Student: The target is 4a-hydroxytetrahydrobiopterin dehydratase from Mesonia: MSKLSETEINKRLEKLEGWQFEQNSIQTKFEFENFKETFSIMTRIAFEAEAQQHHPEWTNVFNTLSISLSTHDAGGVTEKDFKMAETIEKLIQTS

The starting design is an 87-residue minibinder: GVREDIREAIRRLREELERLDAESARKPFRRLLEVAEDLERARTREEYREIKKKLKFIGYRYRGLDPELGRLVKVLFRAAEELLAAQ

This is the structural model for those sequences.
Amino acid sequence: MSKLSETEINKRLEKLEGWQFEQNSIQTKFEFENFKETFSIMTRIAFEAEAQQHHPEWTNVFNTLSISLSTHDAGGVTEKDFKMAETIEKLIQTS
Amino acid sequence: GVREDIREAIRRLREELERLDAESARKPFRRLLEVAEDLERARTREEYREIKKKLKFIGYRYRGLDPELGRLVKVLFRAAEELLAAQ
């Protein structure tokens, strides 16, 4: 999977509201209602990450979840990162 | 009643948009206003359910940015719940 150029990344981010390209990754943050809800959503994301064999770097503090996606082996952001971001968005939207 | 709460929320959203200058601050309120206007027009169970999902997601995405936004999301979500229950 080849690394996307910054131009390609920015073009795709036009259709992925709430995500930004920073520190060689695409990043977002959510604030849920409480810890139980946050952990439940993280569990659902974890199952999708395993299915795609592509795992996010993330930080959970109480009801907040910060997510960073990049592809280590490619040295940057790839199609896998955008696929996972779209999966995460859809999962949260349908929760 | 609940329809009055929706109209007041829309008025407050428009006031915030008139006051705010930066696009990053305006965007969350504009998104919420769009959904609030949809709620005002909505009439069916399916519409209320869809609107509740949109409100929940807007809250998840944006409520940490502005306390007034978070408050208005809750007002509108409860209004949508009440309208759905009345079906």
């Amino acid at each position: 999977m080849s690394k996307l150029s910054e131009t390609e990344i920015n073009k795709r981010l036009e259709k992925l509201e709430g995500w930004q390209f920073e520190q060689n990754s695409i990043q977002t943050k959510f604030e849920f209602e409480n810890f139980k809800e946050t952990f439940s959503i993280m569990t659902r994301i974890a199952f999708e990450a395993e299915a795609q064999q592509h795992h996010p770097e993330w930080t959970n503090v109480f009801n907040t979840l910060s997510i960073s996606l990049s592809t280590h082996d490619a040295g940057g952001v790839t199609e896998k990162d955008f696929k996972m971001a779209e999966t995460i968005e859809k999962l949260i939207q349908t929760s | 009643g609940v329809r009055e709460d929706i109209r007041e929320a829309i008025r407050r959203l428009r006031e915030e948009l008139e006051r705010l200058d930066a696009e990053s601050a305006r965007k969350p309120f504009r998104r919420l206003l769009e959904v609030a206007e949809d709620l005002e027009r909505a009439r069916t169970r399916e519409e209320y359910r869809e609107i509740k999902k949109k409100l929940k997601f807007i809250g998840y995405r944006y409520r940490g940015l502005d306390p007034e936004l978070g408050r208005l999301v809750k007002v509108l979500f409860r209004a949508a719940e009440e309208l759905l229950a009345a079906q």

How does it sit on the target?

Tutor: Every structure and binding outcome here is predicted by computation, not measured. The binder leans mainly on its third helix. There, Phe57 rests against the target's Phe30, Ile92 and Gln93, while Tyr60 and Arg63 line target residues 31 to 33. The binder's Arg61 reaches the target's Gly18, Thr28, Phe30 and Glu89. From the second helix, Lys27 and Arg31 meet Glu17 in a target loop.

Student: Round one puts alanine in place of the binder's Tyr60 and arginine in place of Phe77, on its fourth helix. What happens?

Tutor: The pair is computed to be favorable and gives us the working design. Ala60 gives up tyrosine's contacts with the target's Glu37 and Ile92, but still touches Phe32 and keeps the backbone hydrogen bond to Glu31. Phe77 had no lasting contact, whereas Arg77 forms salt bridges with the target's Glu33 and Glu37. Positive charge plausibly suits that acidic patch, though neither mutation can take sole credit.

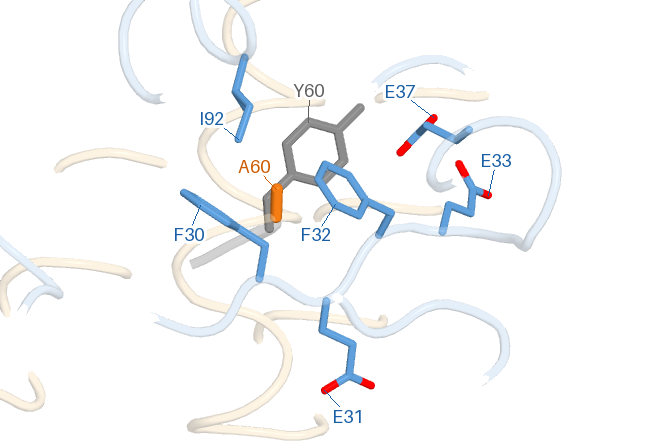
Alanine in place of Tyr60, with the old side chain gray, the new one orange and target residues, including Glu31, Phe32 and Glu37, blue. Throughout, dashed lines are the polar contacts of just the one model drawn; some don't hold up in repeat predictions, and the text doesn't count them.

Student: What about glutamine in place of Phe57, with tyrosine in place of Arg61?

Tutor: That is computed to be strongly unfavorable. The binder sits differently, and Gln57 loses phenylalanine's hold on the target's Ile92 and Gln93. Tyr61 lies against the target's Lys29 and Glu31, abandoning arginine's network, including the salt bridge to Glu89.

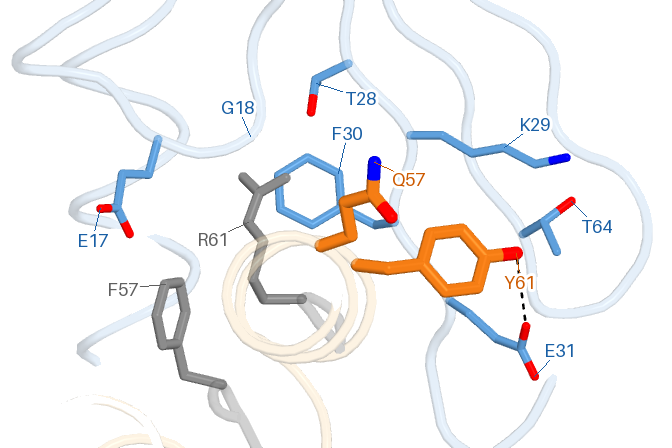
Tyrosine in place of Arg61 and glutamine in place of Phe57, with target residues including Lys29, Phe30 and Glu31.

Student: And glutamine in place of Phe57 alone?

Tutor: It too is computed to be strongly unfavorable. Gln57 hydrogen-bonds to the target's Glu89 but no longer covers Ile92 and Gln93. A polar link seems a poor substitute for a broad ring against this target helix.

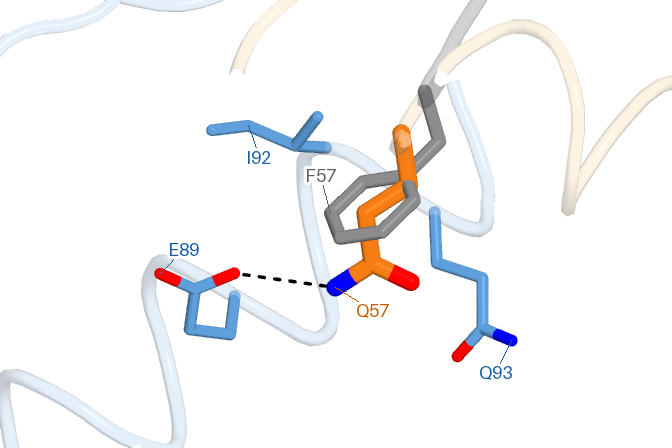
Glutamine in place of Phe57, beside the target's Glu89, Ile92 and Gln93.

Student: Round four has valine in place of Arg63. How does it fare?

Tutor: By a wide margin, it is computed to be unfavorable. Arginine lies along the target's Glu31, Phe32 and Glu33, hydrogen-bonding to the backbone there. Valine touches only Glu31, probably because its side chain is short and cannot donate hydrogen bonds.

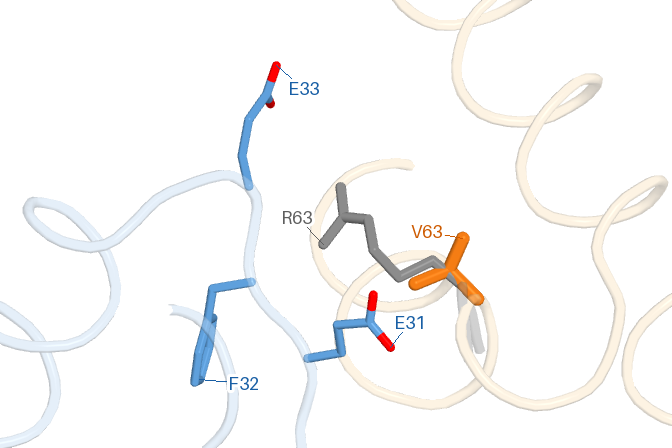
Valine in place of Arg63, beside the target's Glu31, Phe32 and Glu33.

Student: Suppose we take histidine in place of Arg61 and aspartate in place of Gly64, also on the third helix?

Tutor: Together they are computed to be highly unfavorable. The binder cannot be placed reliably, so its new contacts are unknown. Gly64 grazes the target's Glu31, which might repel an aspartate, but losing Arg61 could be enough.

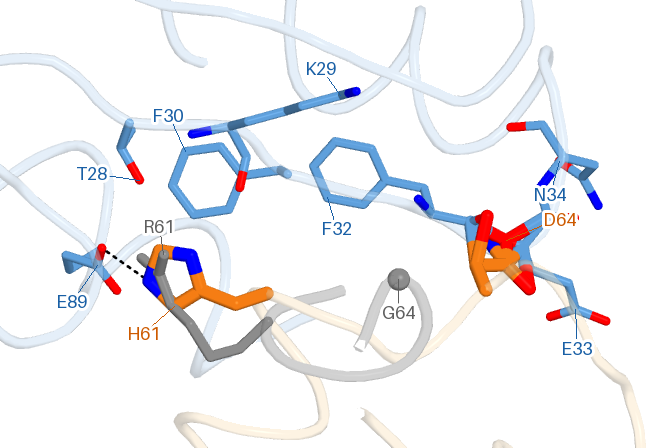
Histidine in place of Arg61 and aspartate in place of Gly64, with target residues including Phe30, Glu33 and Glu89.

Student: What comes of tyrosine in place of Phe57 and leucine in place of Arg63?

Tutor: This round is computed to be unfavorable. Tyr57 keeps the packing against the target's Ile92 and Gln93 and adds a hydrogen bond to Glu89. Leu63, like valine, retains only the target's Glu31, so I suspect the cost lies there.

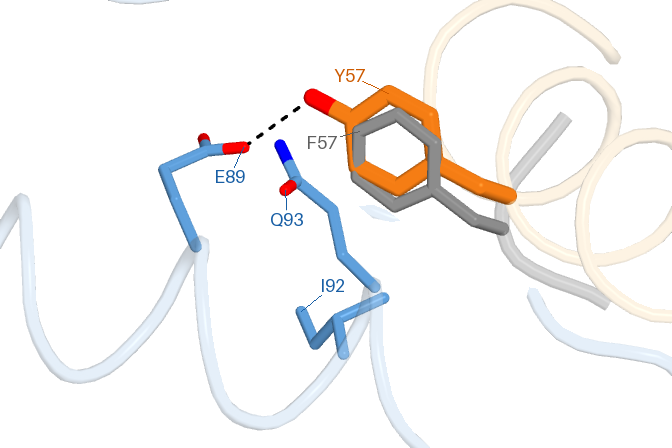
Tyrosine in place of Phe57, beside the target's Glu89, Ile92 and Gln93.

Student: How about isoleucine in place of Ala60, plus arginine in place of Lys74 on the fourth helix?

Tutor: The combination is computed to be very unfavorable. Ile60 keeps alanine's contacts and adds the target's Phe30 and Ile92, while Arg74 loses lysine's faint touch on the target's Glu33. The contacts do not explain so large a setback.

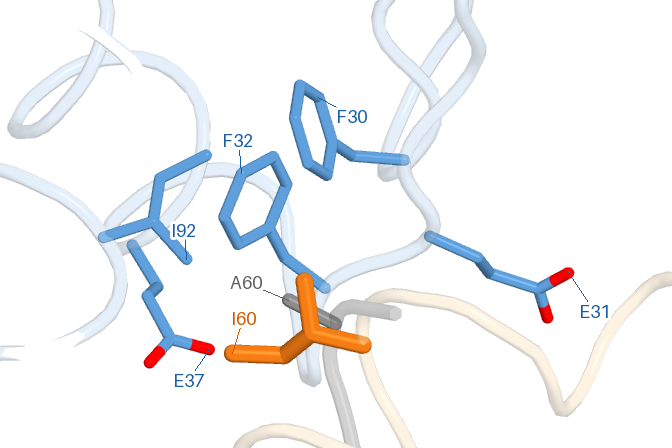
Isoleucine in place of Ala60, with target residues including Phe30, Phe32 and Ile92.

Student: Round eight puts methionine in place of Phe57. What is the result?

Tutor: Methionine is computed to be unfavorable. It still meets the target's Ile92 and Gln93 and adds Glu89, but a flexible chain may fit there less well than a rigid ring.

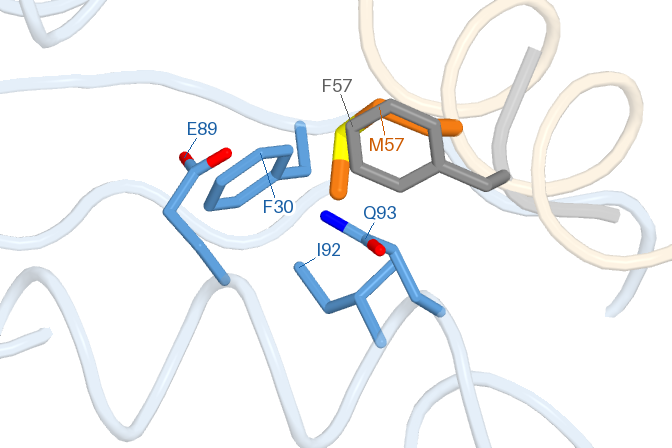
Methionine in place of Phe57, with the target's Phe30, Glu89, Ile92 and Gln93.

Student: And alanine in place of Val35 with lysine in place of Leu84, on the second and fourth helices?

Tutor: These mutations are computed to be favorable, and both join the working design. Neither position steadily touches the target before or after, so the interface offers no explanation.

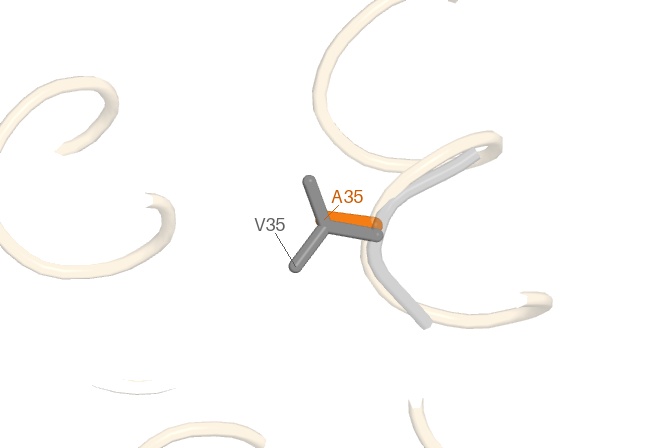
Alanine in place of Val35, with no target residue near enough to show.

Student: What does isoleucine in place of Arg77 do?

Tutor: It is computed to be roughly neutral, and Arg77 stays. The salt bridges to the target's Glu33 and Glu37 give way to a glancing contact with Glu33. The binder's Lys56 now pairs with the target's Glu37 and may compensate. Arginine's bridges thus look dispensable, a reason for caution in interpreting round one.

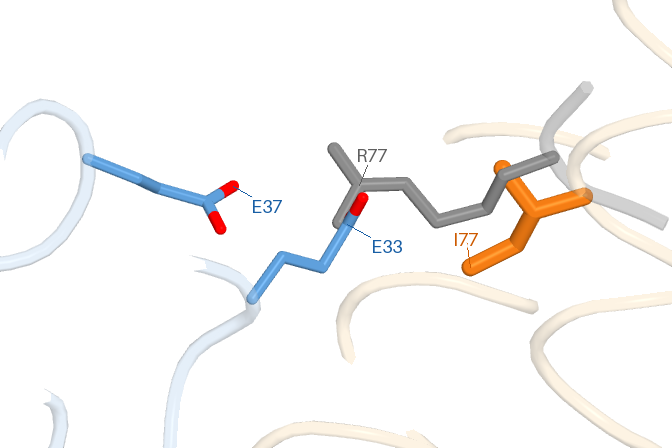
Isoleucine in place of Arg77, with the target's Glu33 and Glu37.

Student: What about histidine in place of Arg61 by itself?

Tutor: Even alone, it is computed to be strongly unfavorable. Histidine still touches the target's Gly18 and Phe30, but the hydrogen bonds to Gly18 and Thr28 vanish, and the Glu89 salt bridge becomes a hydrogen bond. This site appears to need arginine's reach and charge.

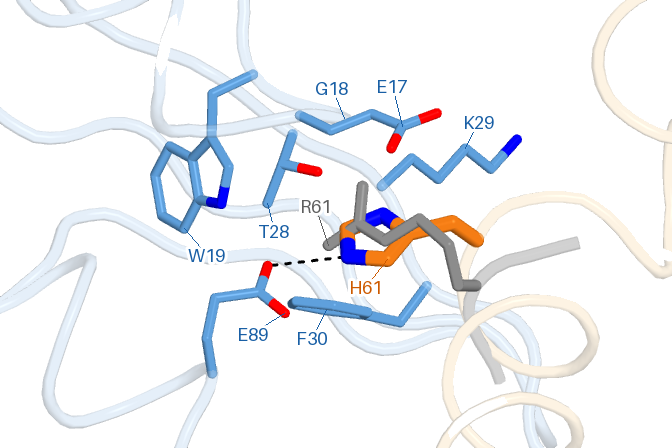
Histidine in place of Arg61, with target residues including Gly18, Thr28, Phe30 and Glu89.

Student: Round twelve combines aspartate in place of Ala60 and methionine in place of Arg63. How does that go?

Tutor: It is computed to be heavily unfavorable, and no dependable arrangement of the complex emerges. Methionine cannot reproduce arginine's hydrogen bonds to the target backbone, and aspartate would bring negative charge near the target's Glu31 and Glu37. Either could contribute.

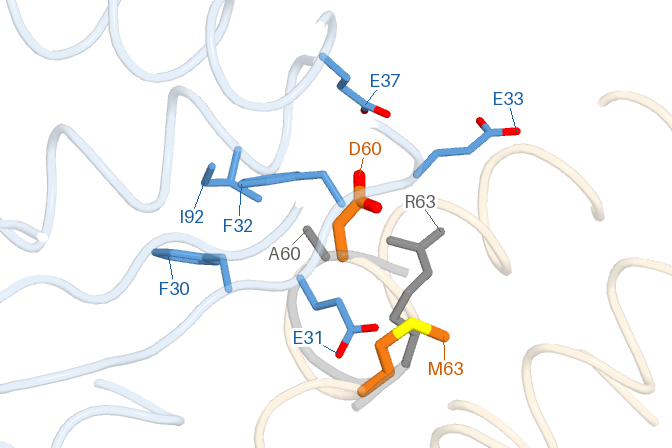
Aspartate in place of Ala60 and methionine in place of Arg63, with target residues including Glu31, Phe32 and Glu37.

Student: And glutamine in place of Lys53, on the third helix, with leucine in place of Phe57?

Tutor: That pairing is computed to be unfavorable. Position 53 shifts from the target's Thr94 to Gln93. Leu57 still meets the target's Ile92 and Gln93, but the binder's Arg61 slips from the target's Gly18 to Glu17. Leucine may be an imperfect stand-in for a ring, though its effect is not isolated.

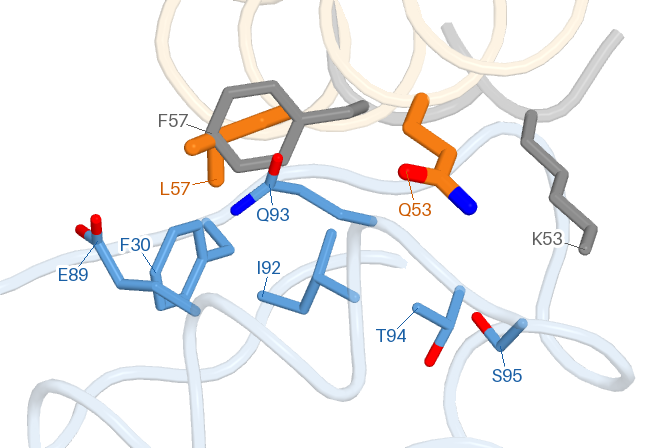
Leucine in place of Phe57 and glutamine in place of Lys53, with target residues including Ile92, Gln93 and Thr94.

Student: What happens with just tyrosine in place of Phe57?

Tutor: On its own, tyrosine is computed to be favorable, and the working design adopts it. The ring stays against the target's Ile92 and Gln93, while the residue gains packing and a hydrogen bond with Glu89. It seems to unite glutamine's polar link with phenylalanine's shape, which further implicates Leu63 in round six.

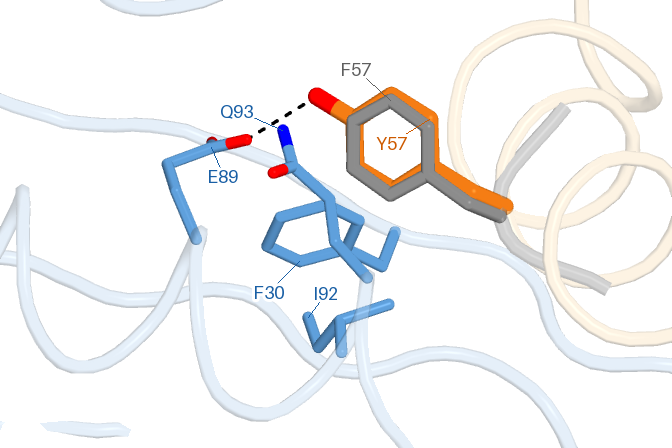
Tyrosine in place of Phe57, with the target's Phe30, Glu89, Ile92 and Gln93.

Student: How do tyrosine in place of Lys53 and glycine in place of Arg63 fare?

Tutor: They are computed to be strongly unfavorable. Tyr53 keeps contact with the target's Thr94 and adds Ser95, but Gly63 lets go of target residues 31 to 33. Losing arginine is the likelier cause, and glycine may also loosen the helix.

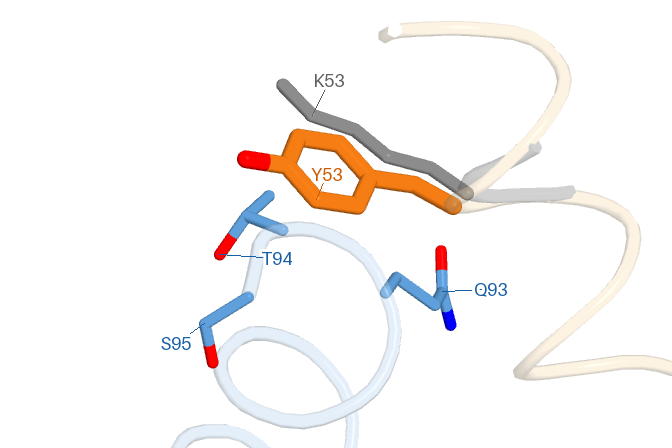
Tyrosine in place of Lys53, beside the target's Gln93, Thr94 and Ser95.

Student: What about histidine in place of Lys56, on the third helix, with tyrosine in place of Lys74?

Tutor: This round is computed to be favorable, and both are kept. Lys56 had a salt bridge to the target's Glu37 and a hydrogen bond to the Ser95 backbone. His56 instead nestles against the target's Phe32 and Glu37 and bonds to the Ile92 backbone. Tyr74 rests on the target's Glu33, which lysine only brushed, and the binder's Arg78 gains a salt bridge to that glutamate. Closer packing may help, but the credit cannot be divided.

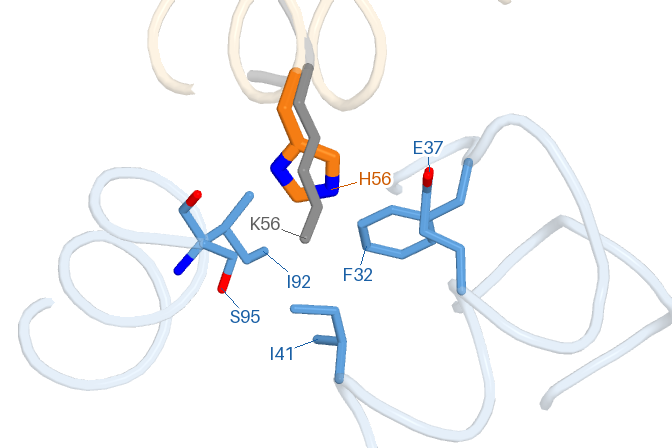
Histidine in place of Lys56, with target residues including Phe32, Glu37 and Ile92.

Student: Which design is best overall?

Tutor: The one carrying Ala35, His56, Tyr57, Ala60, Tyr74, Arg77 and Lys84. It is computed to be far more favorable than the start, with a confidently predicted interface. Its sequence is: GVREDIREAIRRLREELERLDAESARKPFRRLLEAAEDLERARTREEYREIKKKLHYIGARYRGLDPELGRLVYVLRRAAEELKAAQ

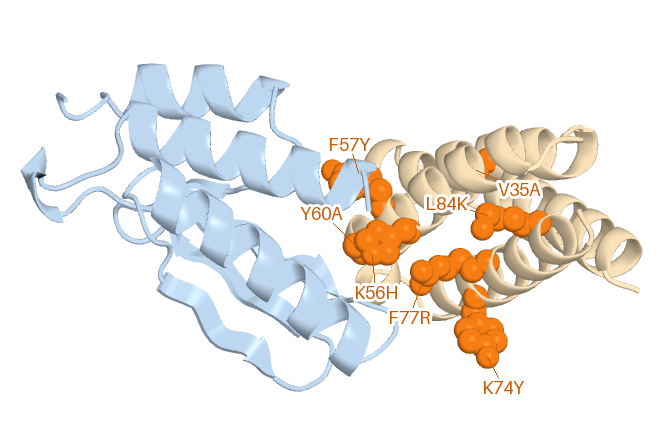
The whole final complex, with the target pale blue, the binder pale orange and side chains that differ from the start as orange spheres.

Student: So what does this target want from a binder?

Tutor: The predictions favor arginine at binder position 61, linking the target's Gly18, Thr28 and Glu89, and at 63, following the target backbone around Glu31. At 57 they favor an aromatic ring against the target's Ile92 and Gln93, preferably tyrosine, which also bonds to Glu89. Alanine at 60, histidine at 56 and tyrosine at 74 are supported only as members of pairs, while 77 accepts arginine or isoleucine. The predictions argue against shortening Arg61 or Arg63, removing the ring at 57 and, less certainly, bringing acidic side chains to this glutamate-rich surface.